The binder in this study covers a mostly flat-edged description's worth of β-strand: a surface built largely from strands, with a little loop, on a DUF4426 domain-containing protein from Colwellia. Small hydrophobic side chains lie there among amides and a few charged groups. The binder is a nanobody of 118 residues, and both chains are numbered sequentially, without an antibody numbering scheme. All structures and binding effects described here are predicted by computer, and none has been measured in a laboratory.

The target sequence is: MKYITAIVFSFLSLNVIAEDGLVTQFVITKTIKISEESETRQIYNNAVLVNFNDVHSIDFKGQYTFKITTRTDDFKKVNLLINLKDISTGKPYYVGGHAMDLTVGDSASFELNHSNTNITYSVQLDTSYGKLP

The starting nanobody is: QVQLQESGGGLVQAGGSLRLSCAASGTISGINITGWYRQAPGKEREFVATIFSNGNILYADSVKGRFTISRDNAKNTVYLQMNSLKPEDTAVYYCAVRRLGGGFRKYWGQGTQVTVSS

Structure prediction before any mutation:
Amino acid sequence: MKYITAIVFSFLSLNVIAEDGLVTQFVITKTIKISEESETRQIYNNAVLVNFNDVHSIDFKGQYTFKITTRTDDFKKVNLLINLKDISTGKPYYVGGHAMDLTVGDSASFELNHSNTNITYSVQLDTSYGKLP
Amino acid sequence: QVQLQESGGGLVQAGGSLRLSCAASGTISGINITGWYRQAPGKEREFVATIFSNGNILYADSVKGRFTISRDNAKNTVYLQMNSLKPEDTAVYYCAVRRLGGGFRKYWGQGTQVTVSS
Repeated sequence: MKYITAIVFSFLSLNVIAEDGLVTQFVITKTIKISEESETRQIYNNAVLVNFNDVHSIDFKGQYTFKITTRTDDFKKVNLLINLKDISTGKPYYVGGHAMDLTVGDSASFELNHSNTNITYSVQLDTSYGKLP
Repeated sequence: QVQLQESGGGLVQAGGSLRLSCAASGTISGINITGWYRQAPGKEREFVATIFSNGNILYADSVKGRFTISRDNAKNTVYLQMNSLKPEDTAVYYCAVRRLGGGFRKYWGQGTQVTVSS
């Protein structure tokens, strides 16, 4: 009885789930406020392909460490936890984290403010399916 | 407000080539990110390729080395050159564009059919 139910569930999900992952395309805008009248803006964009229901940490050398945790029951509605480190200066520091719920195919945006600093990070995400290697 | 029109789909034998076009009309100023996606019958729409406003390009692993995305800013057109086509590339191909710094709305084209026969 247990094995029959497991076989049916595994068969129904095996090819689709084993081949499909989450593509997260991102744009990070780092804004450094120099004065009330002056700021600089640095834009970085890239993407990751990750498994559902997993934790991935990816270093984009000289730029950011992007950590993404995904949780989903149906592979459509996903809870995402994003953690960001800025590694652009040789002294990496933790920028912050943000959790959100979305449907795959959605875009989202959030800001992370480094406490007691003049630096703000804006993150835009776009999600889609992609085939795992 | 952006409107997108895909073209260039069709029937081709395996190993053949097609070039898709995504022509944009309306306001496209600002930072634009244009992507190609595809959907086979009974499957979810999946990522194919993206070109960012700064010229960075991303490909799905399944098309890397065979497909090339490019942009002609003078014509407000993004292209997908598809070489070494396989039957598993058969799908409706969609382009989509979004702006950085505006709303999070993606604007989709109507899709163009690509059919690769064995």

The nanobody's CDR2 meets target Gln25, Asn45 and Ala47, while CDR3 reaches Val27, Gln124 and Asp126. The framework also takes part: binder Tyr37 hydrogen-bonds to target Gln25, and binder Phe47 rests on target Val23 and forms a backbone hydrogen bond with target Tyr129. Each variant is compared with the parent sequence, the best design up to that point.

F52A, in CDR2, is predicted to diminish binding. The parent's phenyl ring lies against target Asn45, and with alanine the complex can no longer be modelled reliably. A methyl group probably leaves too much of that surface uncovered.

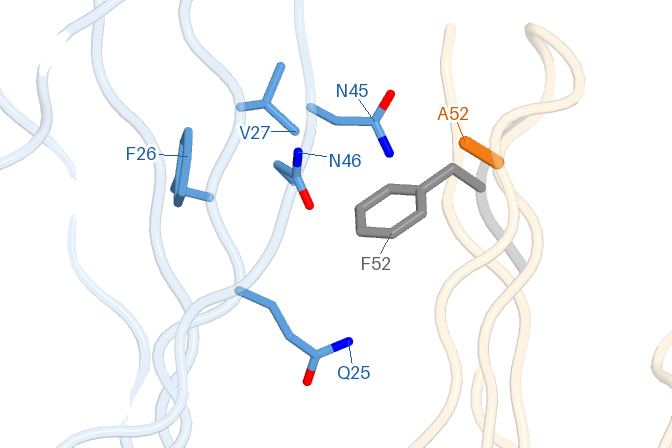
F52A near target Gln25, Val27 and Asn45, with the old side chain gray, the new one orange and target residues blue. The close-ups each come from a single predicted structure, whose polar contacts are dashed; a bond that most other predictions lack is treated as absent in the text.

T50H ranks far worse. Thr50 of CDR2 both touches target Gln25 and hydrogen-bonds to it, whereas the variant has no dependable binding mode. Histidine can form hydrogen bonds too, but its ring is larger and holds its polar atoms farther out, which may not suit so close a fit.

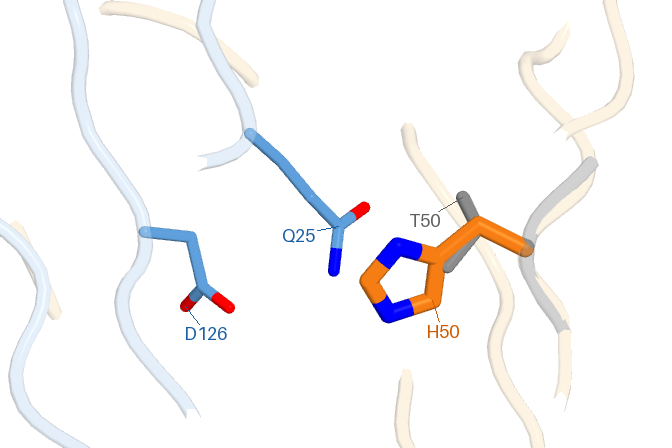
T50H near target Gln25 and Asp126, with the variant laid onto the parent's pose.

With N54S, predicted affinity is much lower. Asn54 of CDR2 hydrogen-bonds to target Asn45, and serine leaves the nanobody's placement uncertain. Its shorter side chain may be unable to reach the same partner.

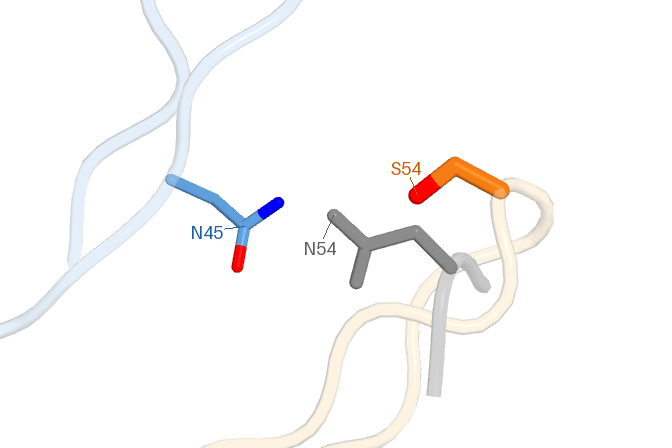
N54S beside target Asn45.

The CDR3 substitution L100F gives a poorer predicted binder. Leu100 fits against target Val27 and Gln124, and no trustworthy pose emerges with phenylalanine. Both are hydrophobic, so the likelier difficulty is the size and rigidity of the ring.

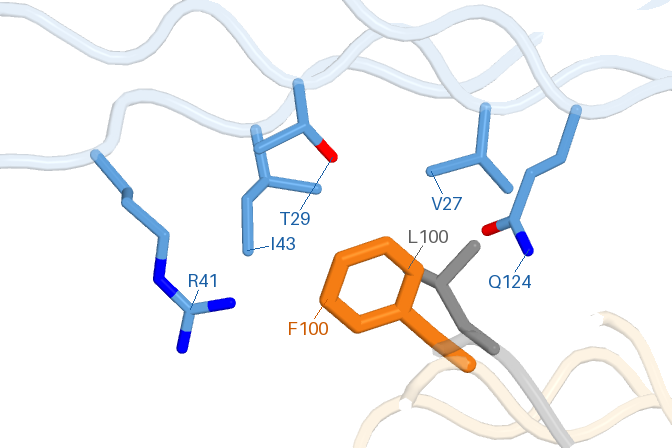
L100F among target Val27, Ile43 and Gln124.

N54D ranks worse. Aspartate nearly matches the shape of the asparagine that bonds to target Asn45, yet the modelled complex is unreliable. It adds a charge and cannot donate a side-chain hydrogen bond. Together with the serine result, this suggests that both the reach and the chemistry of the amide matter.

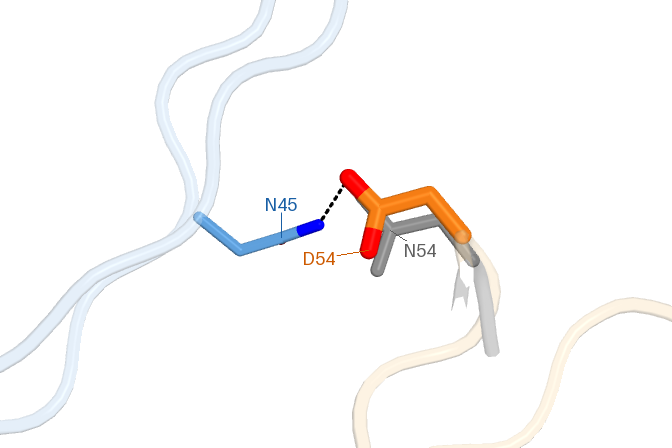
N54D beside target Asn45.

L58Y is predicted to diminish binding sharply. Leu58 of CDR2 makes a nonpolar contact with target Ala47, and the tyrosine variant finds no convincing placement. Tyrosine brings a ring and a hydroxyl together, and this variant alone cannot separate their effects.

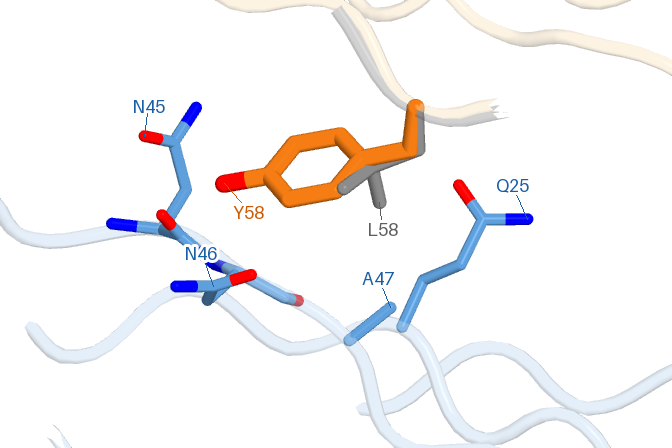
L58Y near target Asn45, Asn46 and Ala47, with the variant laid onto the parent's pose.

Predicted affinity is far lower for K106N. Lys106 of CDR3 forms a salt bridge with target Asp126, which a short, neutral asparagine cannot reproduce, and the pose becomes doubtful. Binder Arg98, which pairs with the same aspartate in the parent, apparently cannot compensate.

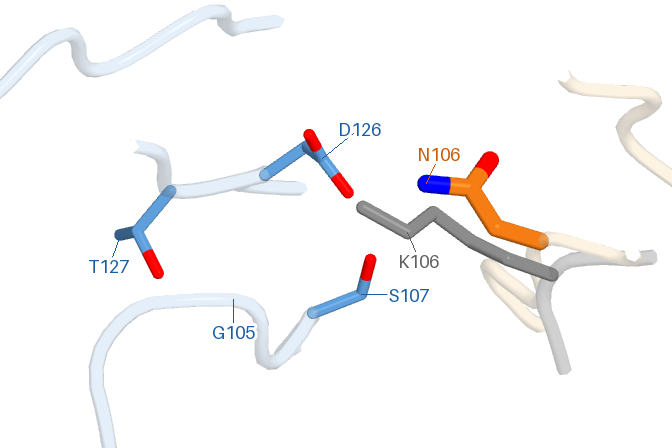
K106N near target Ser107 and Asp126, with the variant laid onto the parent's pose.

N56P makes a much poorer predicted binder. Asn56 of CDR2 hydrogen-bonds to target Asn45, and no reliable complex is obtained with proline. Proline removes the side-chain amide and also constrains the backbone, so a lost bond or a distorted loop could be responsible.

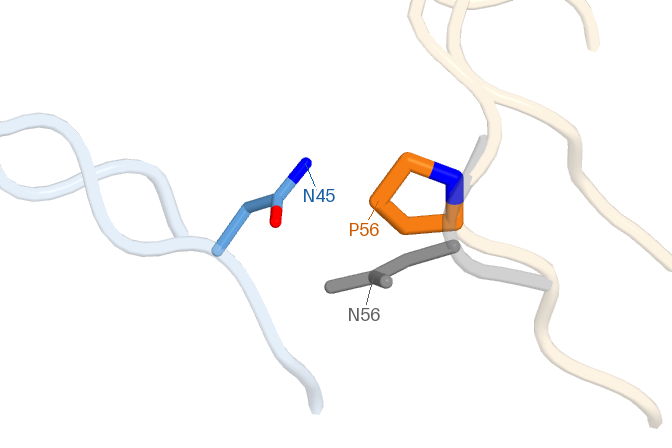
N56P beside target Asn45, with the variant laid onto the parent's pose.

L58F is predicted to boost binding. Where leucine touches target Ala47, phenylalanine covers both Ala47 and Asn46, its broad face plausibly burying more of the strand. Since a ring is accepted here, tyrosine's poor showing probably comes from its hydroxyl, through crowding or the cost of burying a polar group. L58F enters the parent sequence.

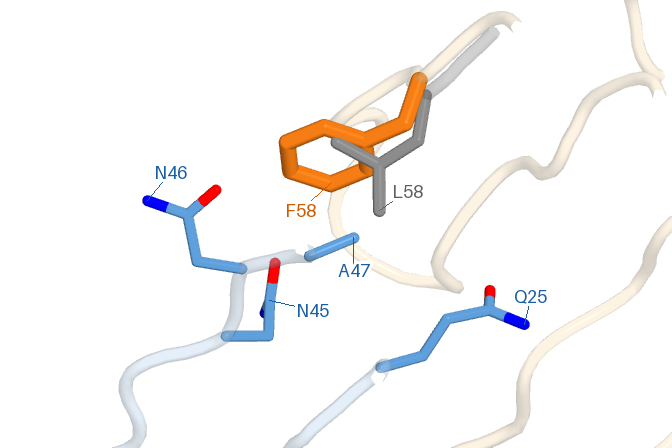
L58F near target Asn45, Asn46 and Ala47.

F58N ranks far worse than this new parent. The ring that covers target Asn46 and Ala47 gives way to a small amide, and the binding mode is left unresolved. As with tyrosine, the result suggests that this patch prefers a wholly nonpolar partner.

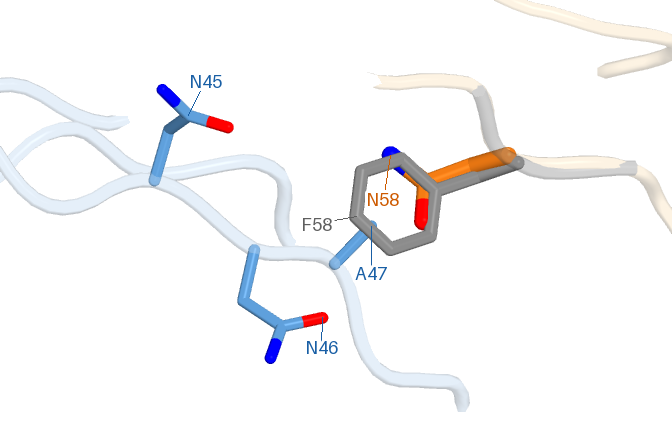
F58N near target Asn46 and Ala47, with the variant laid onto the parent's pose.

For F52D, predicted affinity is much lower. In the current parent, Phe52 lies against target Val27 as well as Asn45, while the aspartate variant cannot be placed with confidence. A carboxylate offers less surface and is probably costly to strip of water beside a valine.

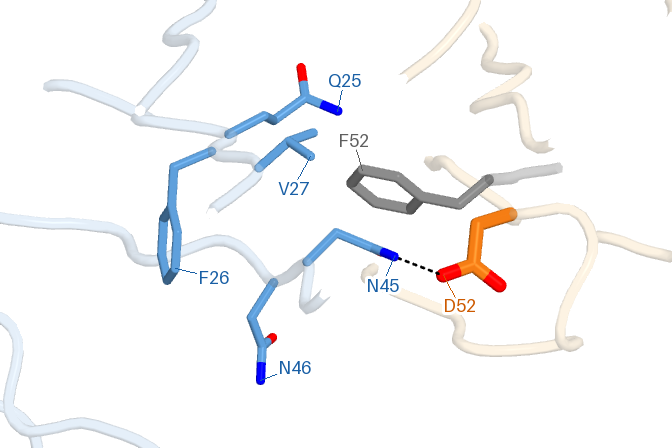
F52D near target Gln25, Val27 and Asn45.

I33Q, in CDR1, is a far poorer predicted binder. Ile33 only grazes target Gln25 and Val27. With glutamine the nanobody adopts a different pose, in which the new residue brushes target Ala18. So light an original contact hardly explains the loss, and the isoleucine may instead help support the neighboring loops.

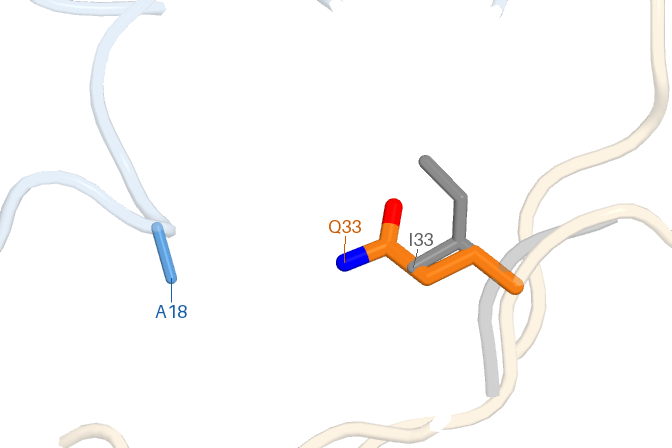
I33Q near target Ala18, with the old binder laid onto the new pose.

F52L is predicted to diminish binding greatly. Leucine keeps the hydrophobic character of the ring that meets target Val27 and Asn45, but yields no credible pose. Hydrophobicity alone seems insufficient, and the flat aromatic face may be what fits.

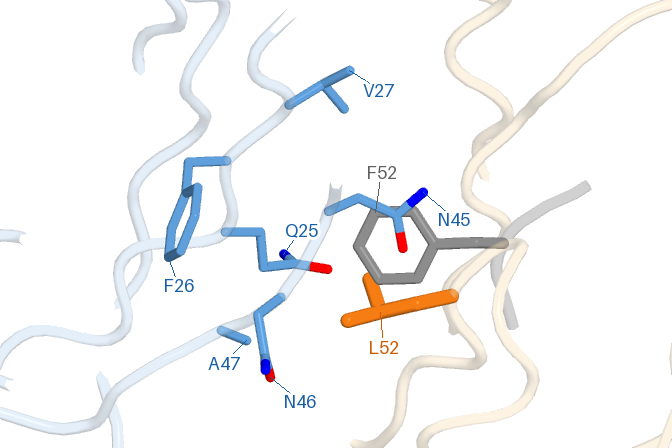
F52L near target Val27, Asn45 and Ala47.

The CDR1 substitution I28T ranks better. Neither residue makes a steady contact with the target, and the changes appear elsewhere. Binder Phe58 gains contact with target Leu49, and binder Leu100 with target Ile43. Meanwhile the salt bridge from binder Glu44 to target Lys76 disappears, as does the hydrogen bond from binder Asn56 to target Asn45. The benefit is presumably indirect, perhaps a shift in how the loops settle. The parent sequence now carries I28T and L58F.

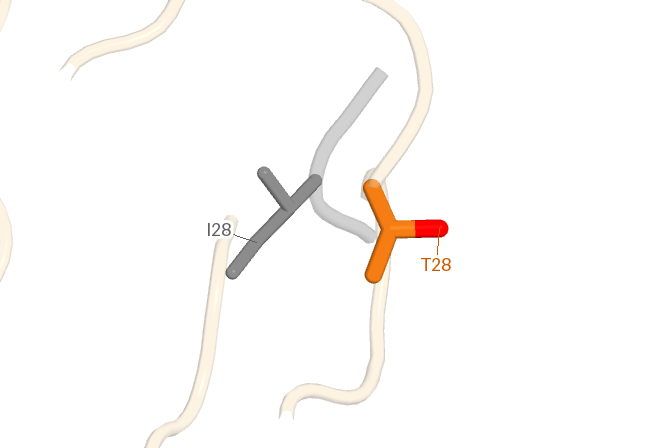
I28T, with no target residue close enough to be drawn.

Predicted affinity is higher with R98H, in CDR3. Arginine rests against target Asp126 and forms a salt bridge, while histidine keeps the contact and forms a hydrogen bond instead. Binder Lys106 now also presses against Asp126, although binder Leu100 loses touch with target Ile43. The more compact histidine may let the lysine settle closer, with less positive charge crowded around the aspartate. R98H is carried forward as well.

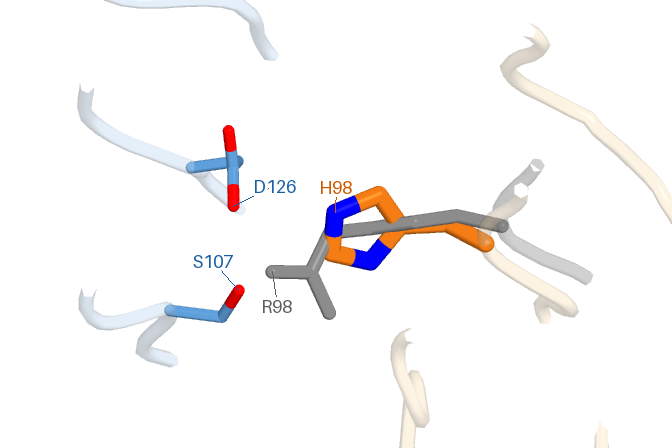
R98H near target Ser107 and Asp126.

F52Y is a poorer predicted binder. Phe52 in this parent spans target Gln25, Asn45, Asn46 and Ala47. Tyrosine instead lies against Val27 and Asn45 and hydrogen-bonds to the backbone of Asn46. Binder Phe47 gains contact with target Gln25, but binder Ile33 loses it, and binder Asn32 gives up its hydrogen bond to target Asn45. Even with an unfavorable approach of binder Glu46 to target Asp20 relieved, the new bond apparently does not repay the disturbed fit.

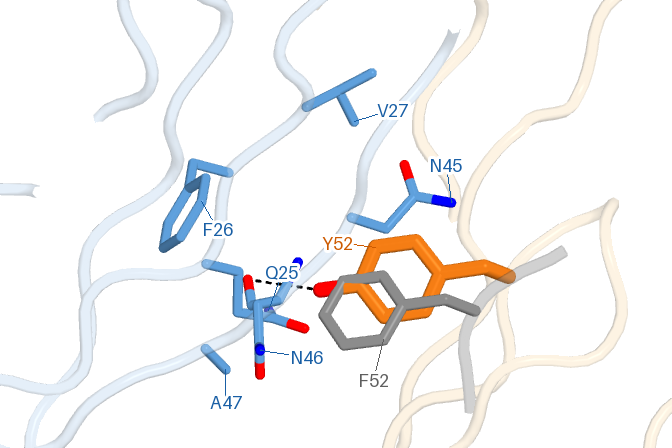
F52Y near target Val27, Asn45 and Asn46.

F52N ranks far worse. The ring's broad contact with target Gln25, Asn45, Asn46 and Ala47 is exchanged for a small polar group, and the predicted arrangement becomes unreliable. Although amides line this site, it seems to favor being covered over being offered another hydrogen-bonding partner.

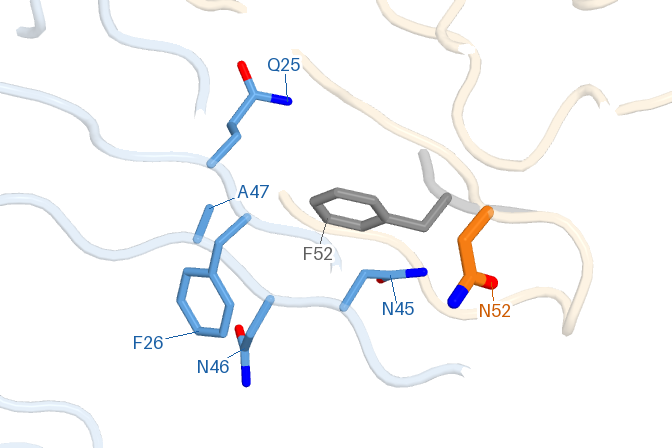
F52N near target Gln25, Asn45, Asn46 and Ala47.

The best design combines I28T, L58F and R98H. It ranks far better than the starting nanobody, and its interface is predicted with confidence. Its model again shows binder Glu44 paired with target Lys76 and binder Asn56 bonded to target Asn45, here through the target's backbone, so their earlier loss should not be given much weight.

Its sequence is: QVQLQESGGGLVQAGGSLRLSCAASGTTSGINITGWYRQAPGKEREFVATIFSNGNIFYADSVKGRFTISRDNAKNTVYLQMNSLKPEDTAVYYCAVHRLGGGFRKYWGQGTQVTVSS

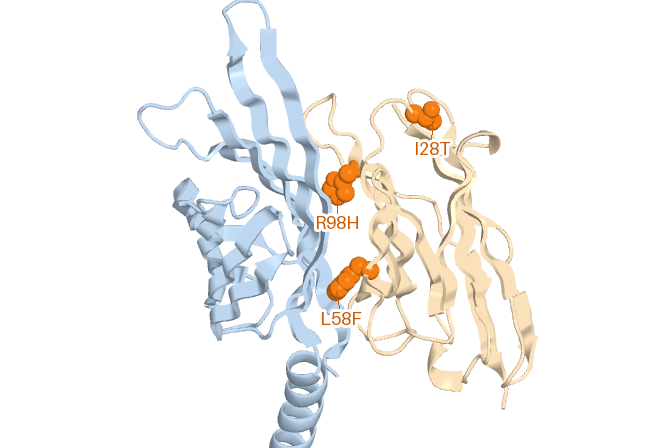
The whole final complex, with the target pale blue, the binder pale orange and the side chains that differ from the start as orange spheres.

On this target, the predictions favor phenylalanine at binder positions 52 and 58, the first over target Gln25 and Asn45 through Ala47, the second over Ala47 through Leu49. Around these rings they favor compact polar residues, with Thr50 facing target Gln25, and Asn54 and Asn56 facing target Asn45. Target Asp126 is best served by binder Lys106 for charge and His98 for a hydrogen bond. Binder Ile33 and Leu100 are worth keeping beside target Val27, and threonine is preferred to isoleucine at position 28, away from the interface. Binder Tyr37, Phe47 and Phe104 also carry the modelled interface, but are untested by substitution.

The predictions disfavor smaller or polar replacements for either ring, including tyrosine, and bulkier rings at positions 50 and 100. They also count against serine or aspartate at 54, proline at 56, glutamine at 33 and a neutral amide in place of Lys106.